Interviewer: The site is a mostly helical surface where nonpolar side chains lie among charged and polar ones, so a binder has to cover greasy patches without stranding groups that prefer water. The target is an antibiotic biosynthesis monooxygenase from Hyphomicrobiales, and the binder is a nanobody.

Target sequence: MSEKEHEQTGPIFAAIRRGKVKPGTAEEFAARVKAGALPAMKKMDGFKAYFLVAGAEDTIIAVSLFTNKAVAETSTQTLMPWIKENLGPLLASPTEAIDGEVIVSDTA

Starting nanobody: EVQLQASGGGLVQAGGSLRLSCAASRSLDDSVYNGWYRQAPGKQRELVASILDEKITLYPDSVKGRFAISRDNAENTVYLQMNSLKPEDTAVYYCNTVRKSGRQFWGQGTQVTVSS

Folding the sequences together gives this model.
Amino acid sequence: MSEKEHEQTGPIFAAIRRGKVKPGTAEEFAARVKAGALPAMKKMDGFKAYFLVAGAEDTIIAVSLFTNKAVAETSTQTLMPWIKENLGPLLASPTEAIDGEVIVSDTA
Amino acid sequence: EVQLQASGGGLVQAGGSLRLSCAASRSLDDSVYNGWYRQAPGKQRELVASILDEKITLYPDSVKGRFAISRDNAENTVYLQMNSLKPEDTAVYYCNTVRKSGRQFWGQGTQVTVSS
Repeated sequence: MSEKEHEQTGPIFAAIRRGKVKPGTAEEFAARVKAGALPAMKKMDGFKAYFLVAGAEDTIIAVSLFTNKAVAETSTQTLMPWIKENLGPLLASPTEAIDGEVIVSDTA
Repeated sequence: EVQLQASGGGLVQAGGSLRLSCAASRSLDDSVYNGWYRQAPGKQRELVASILDEKITLYPDSVKGRFAISRDNAENTVYLQMNSLKPEDTAVYYCNTVRKSGRQFWGQGTQVTVSS
């Protein structure tokens, strides 16, 4: 069993949004995330990681990982106006929210 | 544990300007979001300006081009410049912040009254 700096320090909470972007807009969607939402999330004390995944048929999945549910919820609420204004126009439909506690994590 | 004090409200004629100030009891370095909201009697509180990550501003259409939010980290103060004021802007104005901890803090309101 490894020591200190490699131990998992507690539960991780995932805020996941799944949806579709309008055809041809995924690159712009990613650029806007990198310029706006991501810098703000990274300043939150509980922020752990962010993944923006492009899937088949214009699918976009945003995965935000935080050290606790409360920070994840506050981060989402804080960003929602910005998301609606800046990412909303690139979406083909409303996103689905899929949130939960991470029960298995491992990174290389 | 952050106290916010909103000030600068008052009575102004339509077409006039006011600058609101929101002084924070702690450094703004740990504030990731700052917002100005307003509430008129019998109405829901509504966002009128926000600044995210010190640089990303957002305004609803009702005030866009007339209101400007800014923040001064040296003075620990967030400002709302309100130009071309209309009677419909009459409300109590509130400021808030969200800290790196995820905690949200609100100031007490300052009254803005715009006469026609």

Designer: Every structure and every change in binding here is predicted, and none is measured. Numbering runs sequentially along each chain, without an antibody scheme.

Interviewer: The first swap is E54Q in the binder's CDR2, where the glutamate just grazes target K43. Would this design lose grip on the target?

Designer: No, its predicted grip stays about the same, and the start remains the running best. Q54 makes no lasting contact with the target, so the negative charge here probably contributes little.

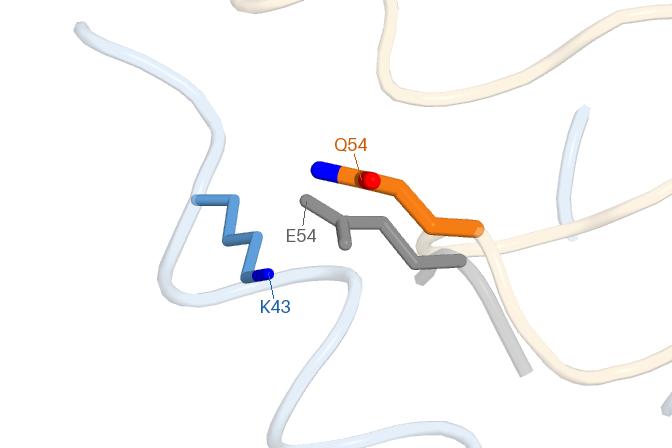
E54Q beside target K43, with the old side chain gray, the new one orange and target residues blue. In every panel, a dashed line is a polar contact in that particular model; a bond that most other predictions lack is treated as absent in the text.

Interviewer: Binder K100, in CDR3, forms a backbone-to-backbone hydrogen bond with target D45. In which direction does K100D push binding?

Designer: Steeply downward in the prediction, so K100 stays. The design has no reliable bound structure. Aspartate could offer the same backbone bond, but it would bring a negative charge near target D45, and repulsion is a plausible cause.

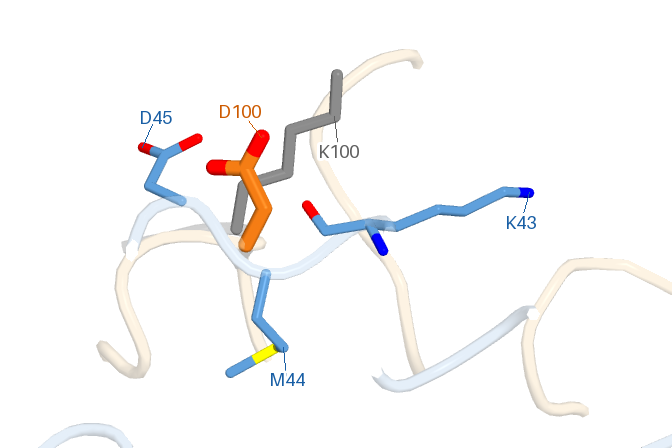
K100D laid onto the earlier design's pose, with target K43, M44 and D45.

Interviewer: In CDR2, binder I56 rests against target G36. Does I56P enhance binding?

Designer: No, it greatly reduces predicted binding and is dropped. The nanobody can no longer be placed with confidence. Proline restricts the backbone and lacks an amide hydrogen, so it may distort CDR2 while covering less of the target helix.

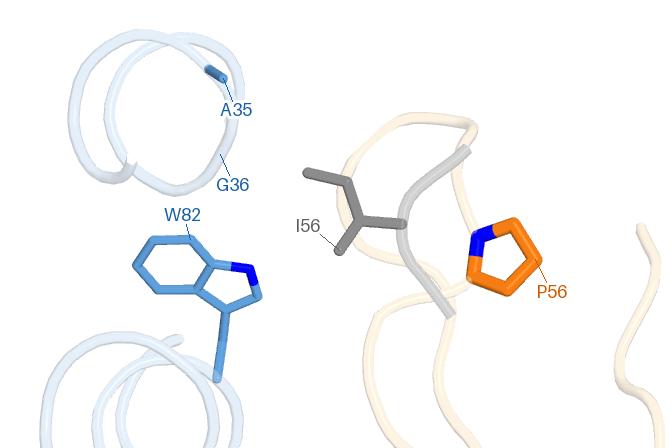
I56P with target A35, G36 and W82.

Interviewer: Binder L58, also in CDR2, lies against target P81, W82 and E85. Good or bad for binding: L58V?

Designer: Good, by the prediction, and this becomes the running best. V58 keeps target P81 and W82 but no longer reaches E85 in this design. A shorter, less flexible nonpolar side chain may fit more easily, though the contacts alone don't explain the gain.

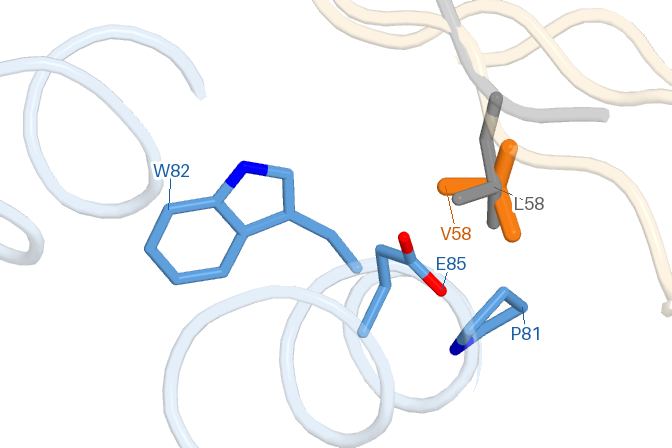
L58V with target P81, W82 and E85.

Interviewer: Binder D29, in CDR1, has no persistent contact with the target. Is D29S likely to hurt the interaction?

Designer: No, the computed interaction stays about the same, and the swap is left out. Serine doesn't engage the target either, which probably explains why the charge matters so little.

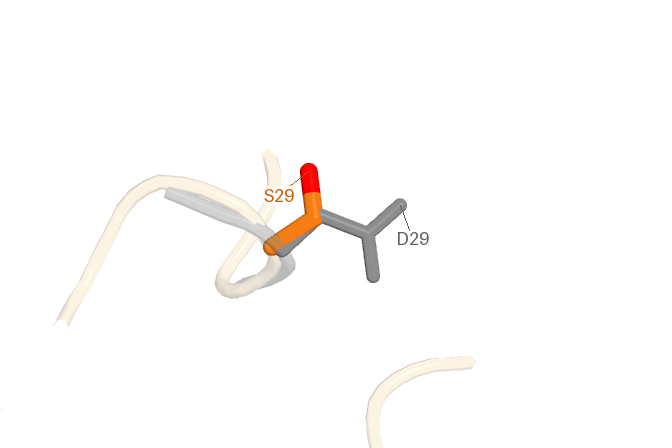
D29S, with no target residue near enough to draw.

Interviewer: The next design combines Y33F in CDR1, V58E in CDR2 and R99S in CDR3. Binder Y33 sits against target T78, V58 against target P81 and W82, and R99 brushes target M44. Do these swaps make a weaker binder?

Designer: Yes, it is predicted to be far weaker, and none is kept. No dependable binding arrangement emerges. I suspect the glutamate, which would press a charge against the target's proline and tryptophan rings, but the effects of the swaps can't be separated.

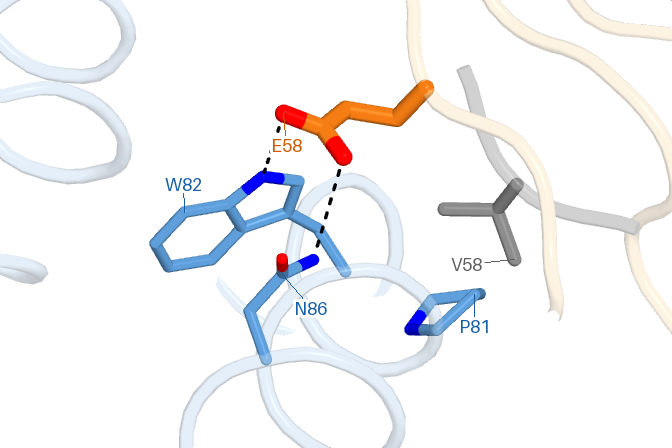
V58E with target P81, W82 and N86.

Interviewer: Now take V32R and Y33D in CDR1, together with I56F in CDR2. In the running best, binder V32 touches target M44, Y33 touches target T78, and I56 touches target G36 and W82. Would this variant lose grip?

Designer: Yes, its modelled grip loosens drastically, so the running best stands. Its position on the target is too uncertain to read contacts from. Putting charges where uncharged side chains were packed could be costly, but this design can't fix the blame on any one swap.

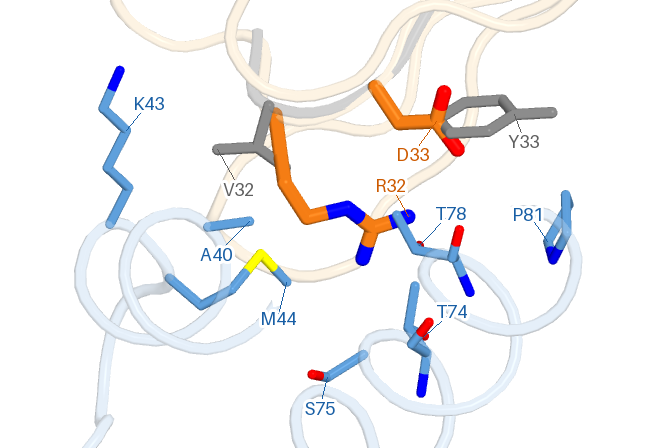
V32R and Y33D laid onto the earlier design's pose, with target A40, K43, M44, T74, S75, T78 and P81.

Interviewer: Back in CDR3, binder R99 only skims target M44. In which direction does R99Q push binding?

Designer: Nowhere much; predicted binding stays put, and R99 is retained. Q99 skims the same methionine. Elsewhere, binder L52 loses touch with target L79 and W82, and binder K100 with target K43, though the outcome doesn't reflect those losses. The arginine's charge seems dispensable.

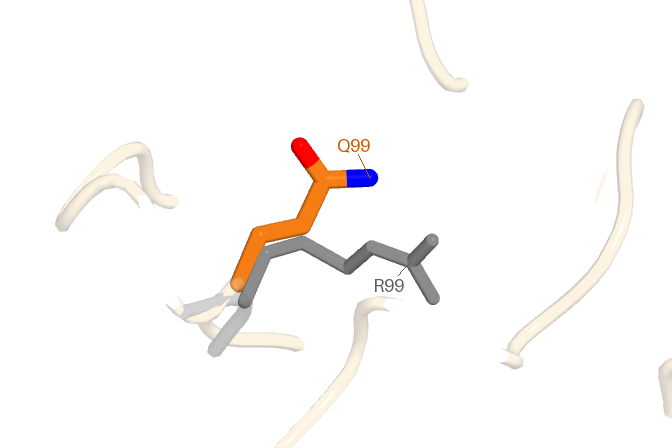
R99Q, with no target residue close enough to show.

Interviewer: Binder L52, in CDR2, nestles among target A40, L79 and W82. Does L52T enhance binding?

Designer: No, computed binding falls sharply, so leucine stays. There is no trustworthy model of this complex. Threonine is shorter and carries a hydroxyl, so it probably underfills this nonpolar patch while bringing in a group that needs a hydrogen-bond partner.

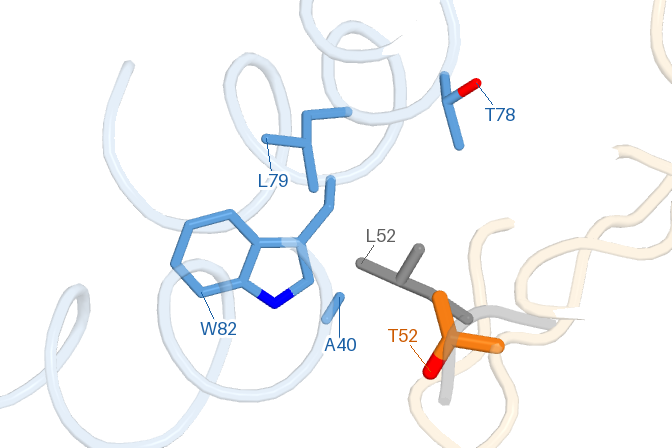
L52T laid onto the earlier design's pose, with target A40, T78, L79 and W82.

Interviewer: In CDR1, binder Y33 leans on target T78. Good or bad for binding: Y33K?

Designer: Very bad, according to the prediction, and tyrosine is kept. The design finds no convincing placement. A flexible, charged lysine is probably a poor substitute for a broad ring against a helix. The designs with phenylalanine or aspartate here carry other swaps too, so the role of the tyrosine's hydroxyl remains open.

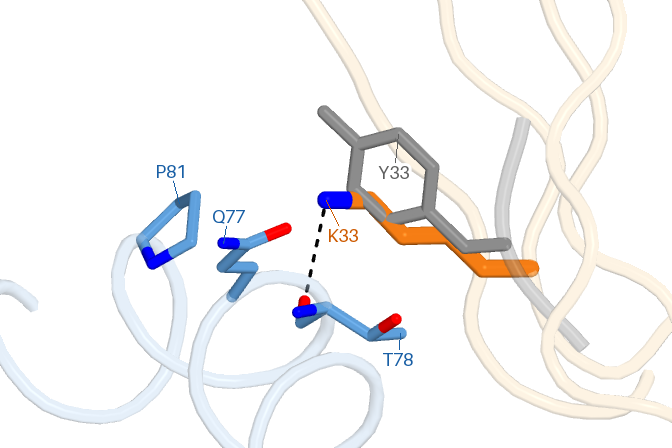
Y33K with target Q77, T78 and P81.

Interviewer: Binder D53, in CDR2, contacts target A40 and K43 and forms a salt bridge with that lysine. Is D53E likely to hurt the interaction?

Designer: Yes, it is expected to hurt, and it isn't carried forward. E53 keeps both the packing and the salt bridge with target K43 but loses A40, and binder K100 also comes away from that lysine. Since the charge is unchanged, the extra length probably spoils the local fit.

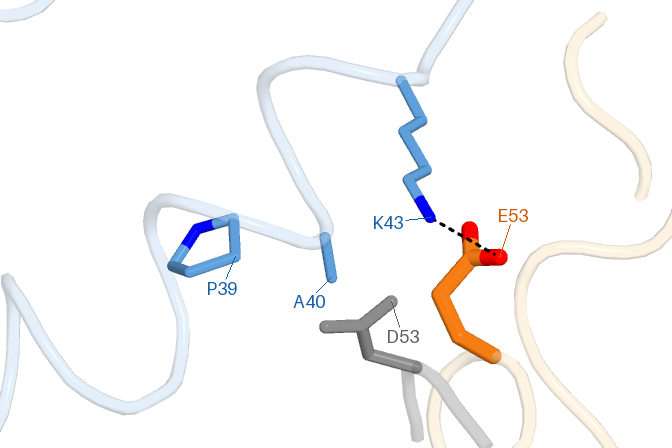
D53E with target P39, A40 and K43.

Interviewer: Binder V32, in CDR1, rests on target M44. Does V32I make this a weaker binder?

Designer: No, a far stronger one in the prediction. It joins V58 in the running best. I32 keeps target M44 and also reaches K43. The added carbon likely fills space beside the methionine and the hydrocarbon stem of the lysine, while preserving valine's branched shape.

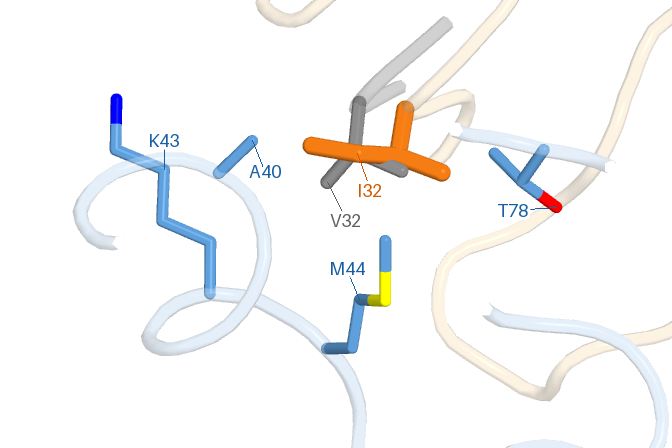
V32I with target A40, K43, M44 and T78.

Interviewer: In CDR2, binder I56 lies against target G36 and W82. With I56F alone, would the nanobody lose grip?

Designer: No, its predicted grip tightens, making this the running best. F56 has the same partners. Glycine has no side chain and leaves an open spot on the helix, which a flat ring may cover better. This also suggests that the charged swaps at binder positions 32 and 33, one or both, are the trouble in the earlier design containing I56F.

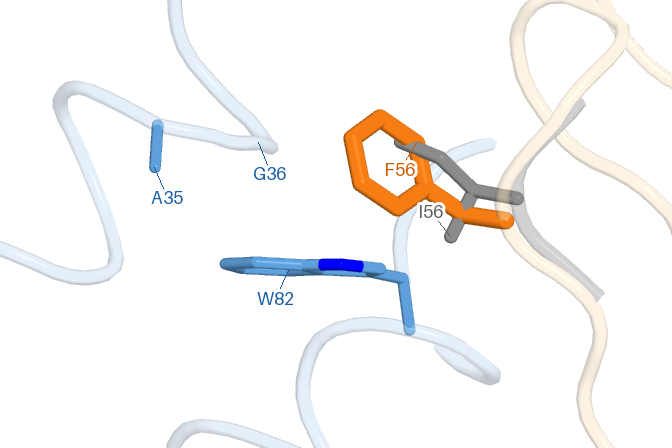
I56F with target A35, G36 and W82.

Interviewer: Binder G102, in CDR3, makes only glancing contact with target V71 and T74. In which direction does G102A push binding?

Designer: Neither way; modelled binding is about level, and the running best keeps glycine. A102 settles against both target residues, but binder Y33 loses a contact with target P81, and binder D53 with target A40. The gains and losses may cancel.

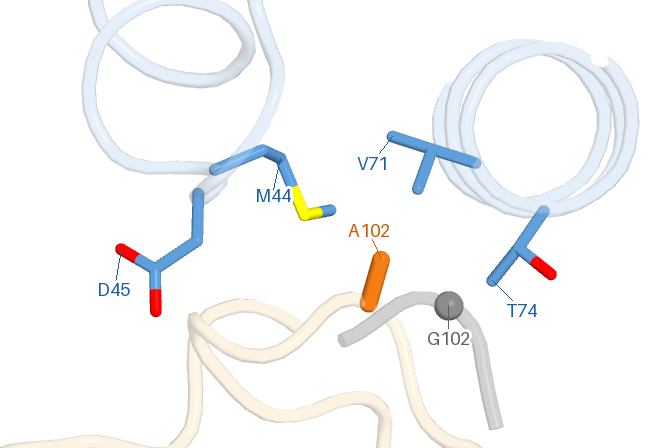
G102A with target M44, D45, V71 and T74.

Interviewer: Another design combines D53N in CDR2 with V98T and G102A in CDR3. Binder D53 touches target A40 and K43, with a salt bridge to the latter. Binder V98 sits on target T78, and G102 grazes target V71 and T74. Does the combination enhance binding?

Designer: Yes, it enhances predicted binding, and all three swaps enter the running best. N53 lies against target K43, with a hydrogen bond replacing the salt bridge. T98 still touches target T78 and now hydrogen-bonds to it. A102 meets target V71, and its backbone hydrogen-bonds to target T74. Elsewhere, binder I32, F56 and Q104 gain contacts with target A40, A35 and T74, respectively.

Asparagine and threonine are close in size to what they replace, so they may supply hydrogen bonds without crowding. G102A alone changes little, which points to the other swaps or to cooperation, but none can take sole credit.

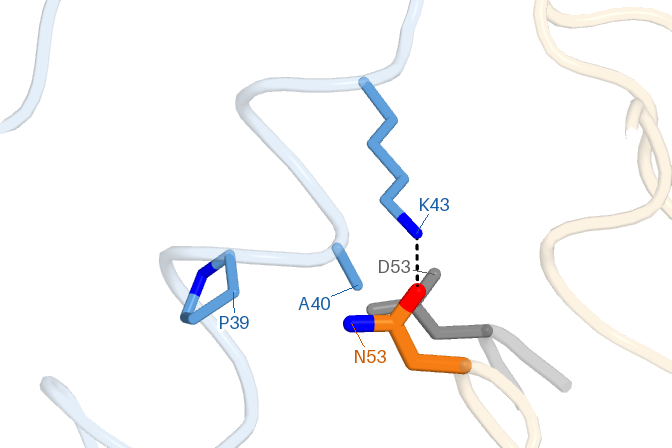
D53N with target P39, A40 and K43.

Interviewer: Binder T98, in CDR3, now both touches and hydrogen-bonds to target T78. Good or bad for binding: T98E?

Designer: Bad, by a large predicted margin, so threonine stays. E98 keeps both kinds of contact with target T78 and adds a hydrogen bond to its backbone. Binder A102 gains packing against target T74, while binder Q104 trades that residue for a hydrogen bond to target Q77. These contacts don't explain the drop. Perhaps a larger, charged side chain costs more to bury than its hydrogen bonds repay.

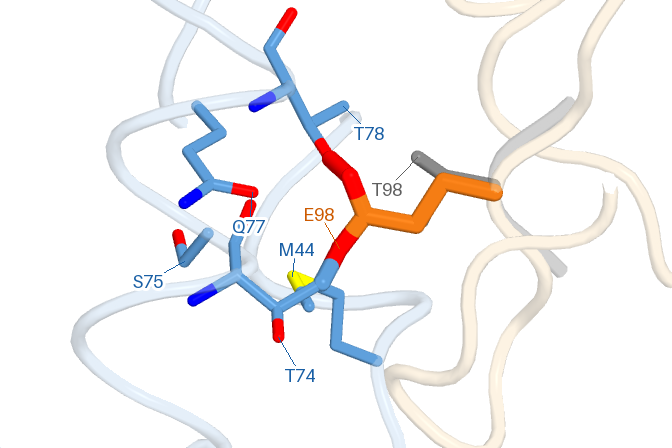
T98E with target M44, T74, S75, Q77 and T78.

Interviewer: Which design is best overall?

Designer: The one carrying V32I, D53N, I56F, L58V, V98T and G102A. It is predicted to bind far better than the start, and its interface is modelled with confidence.

Final sequence: EVQLQASGGGLVQAGGSLRLSCAASRSLDDSIYNGWYRQAPGKQRELVASILNEKFTVYPDSVKGRFAISRDNAENTVYLQMNSLKPEDTAVYYCNTTRKSARQFWGQGTQVTVSS

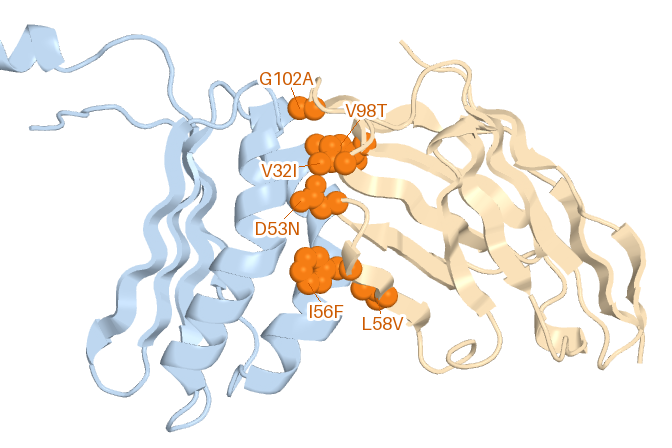
The whole final complex, with the target pale blue, the binder pale orange and side chains that differ from the start as orange spheres.

Interviewer: What does this target want from a binder?

Designer: The predictions favor a closely fitted, largely nonpolar core from CDR1 and CDR2. That means isoleucine at binder position 32 against target A40, K43 and M44, tyrosine at 33 against target T78 and P81, and leucine at 52 among target A40, L79 and W82. They also favor phenylalanine at 56 over target A35, G36 and W82, and a compact valine at 58, which ends up against target P81 and E85.

Around that core, they favor small, neutral side chains as a set: binder N53, T98 and A102, hydrogen-bonded to target K43, T78 and T74, the last through its backbone. Binder K100 keeps its backbone bond to target D45. In the framework, L47 touches target P81 and K64 forms a salt bridge with target E85, though no swap tests either. Binder positions 29, 54 and 99 tolerate the neutral polar swaps tried singly.

The predictions argue against proline at binder position 56, threonine at 52, lysine at 33, a longer acid at 53, and negative charge at 98 or 100. Charges at 32 and 58 are suspect too, though only from combined swaps. Overall, they favor modest adjustments of size and shape that keep new charges out of the packed surface.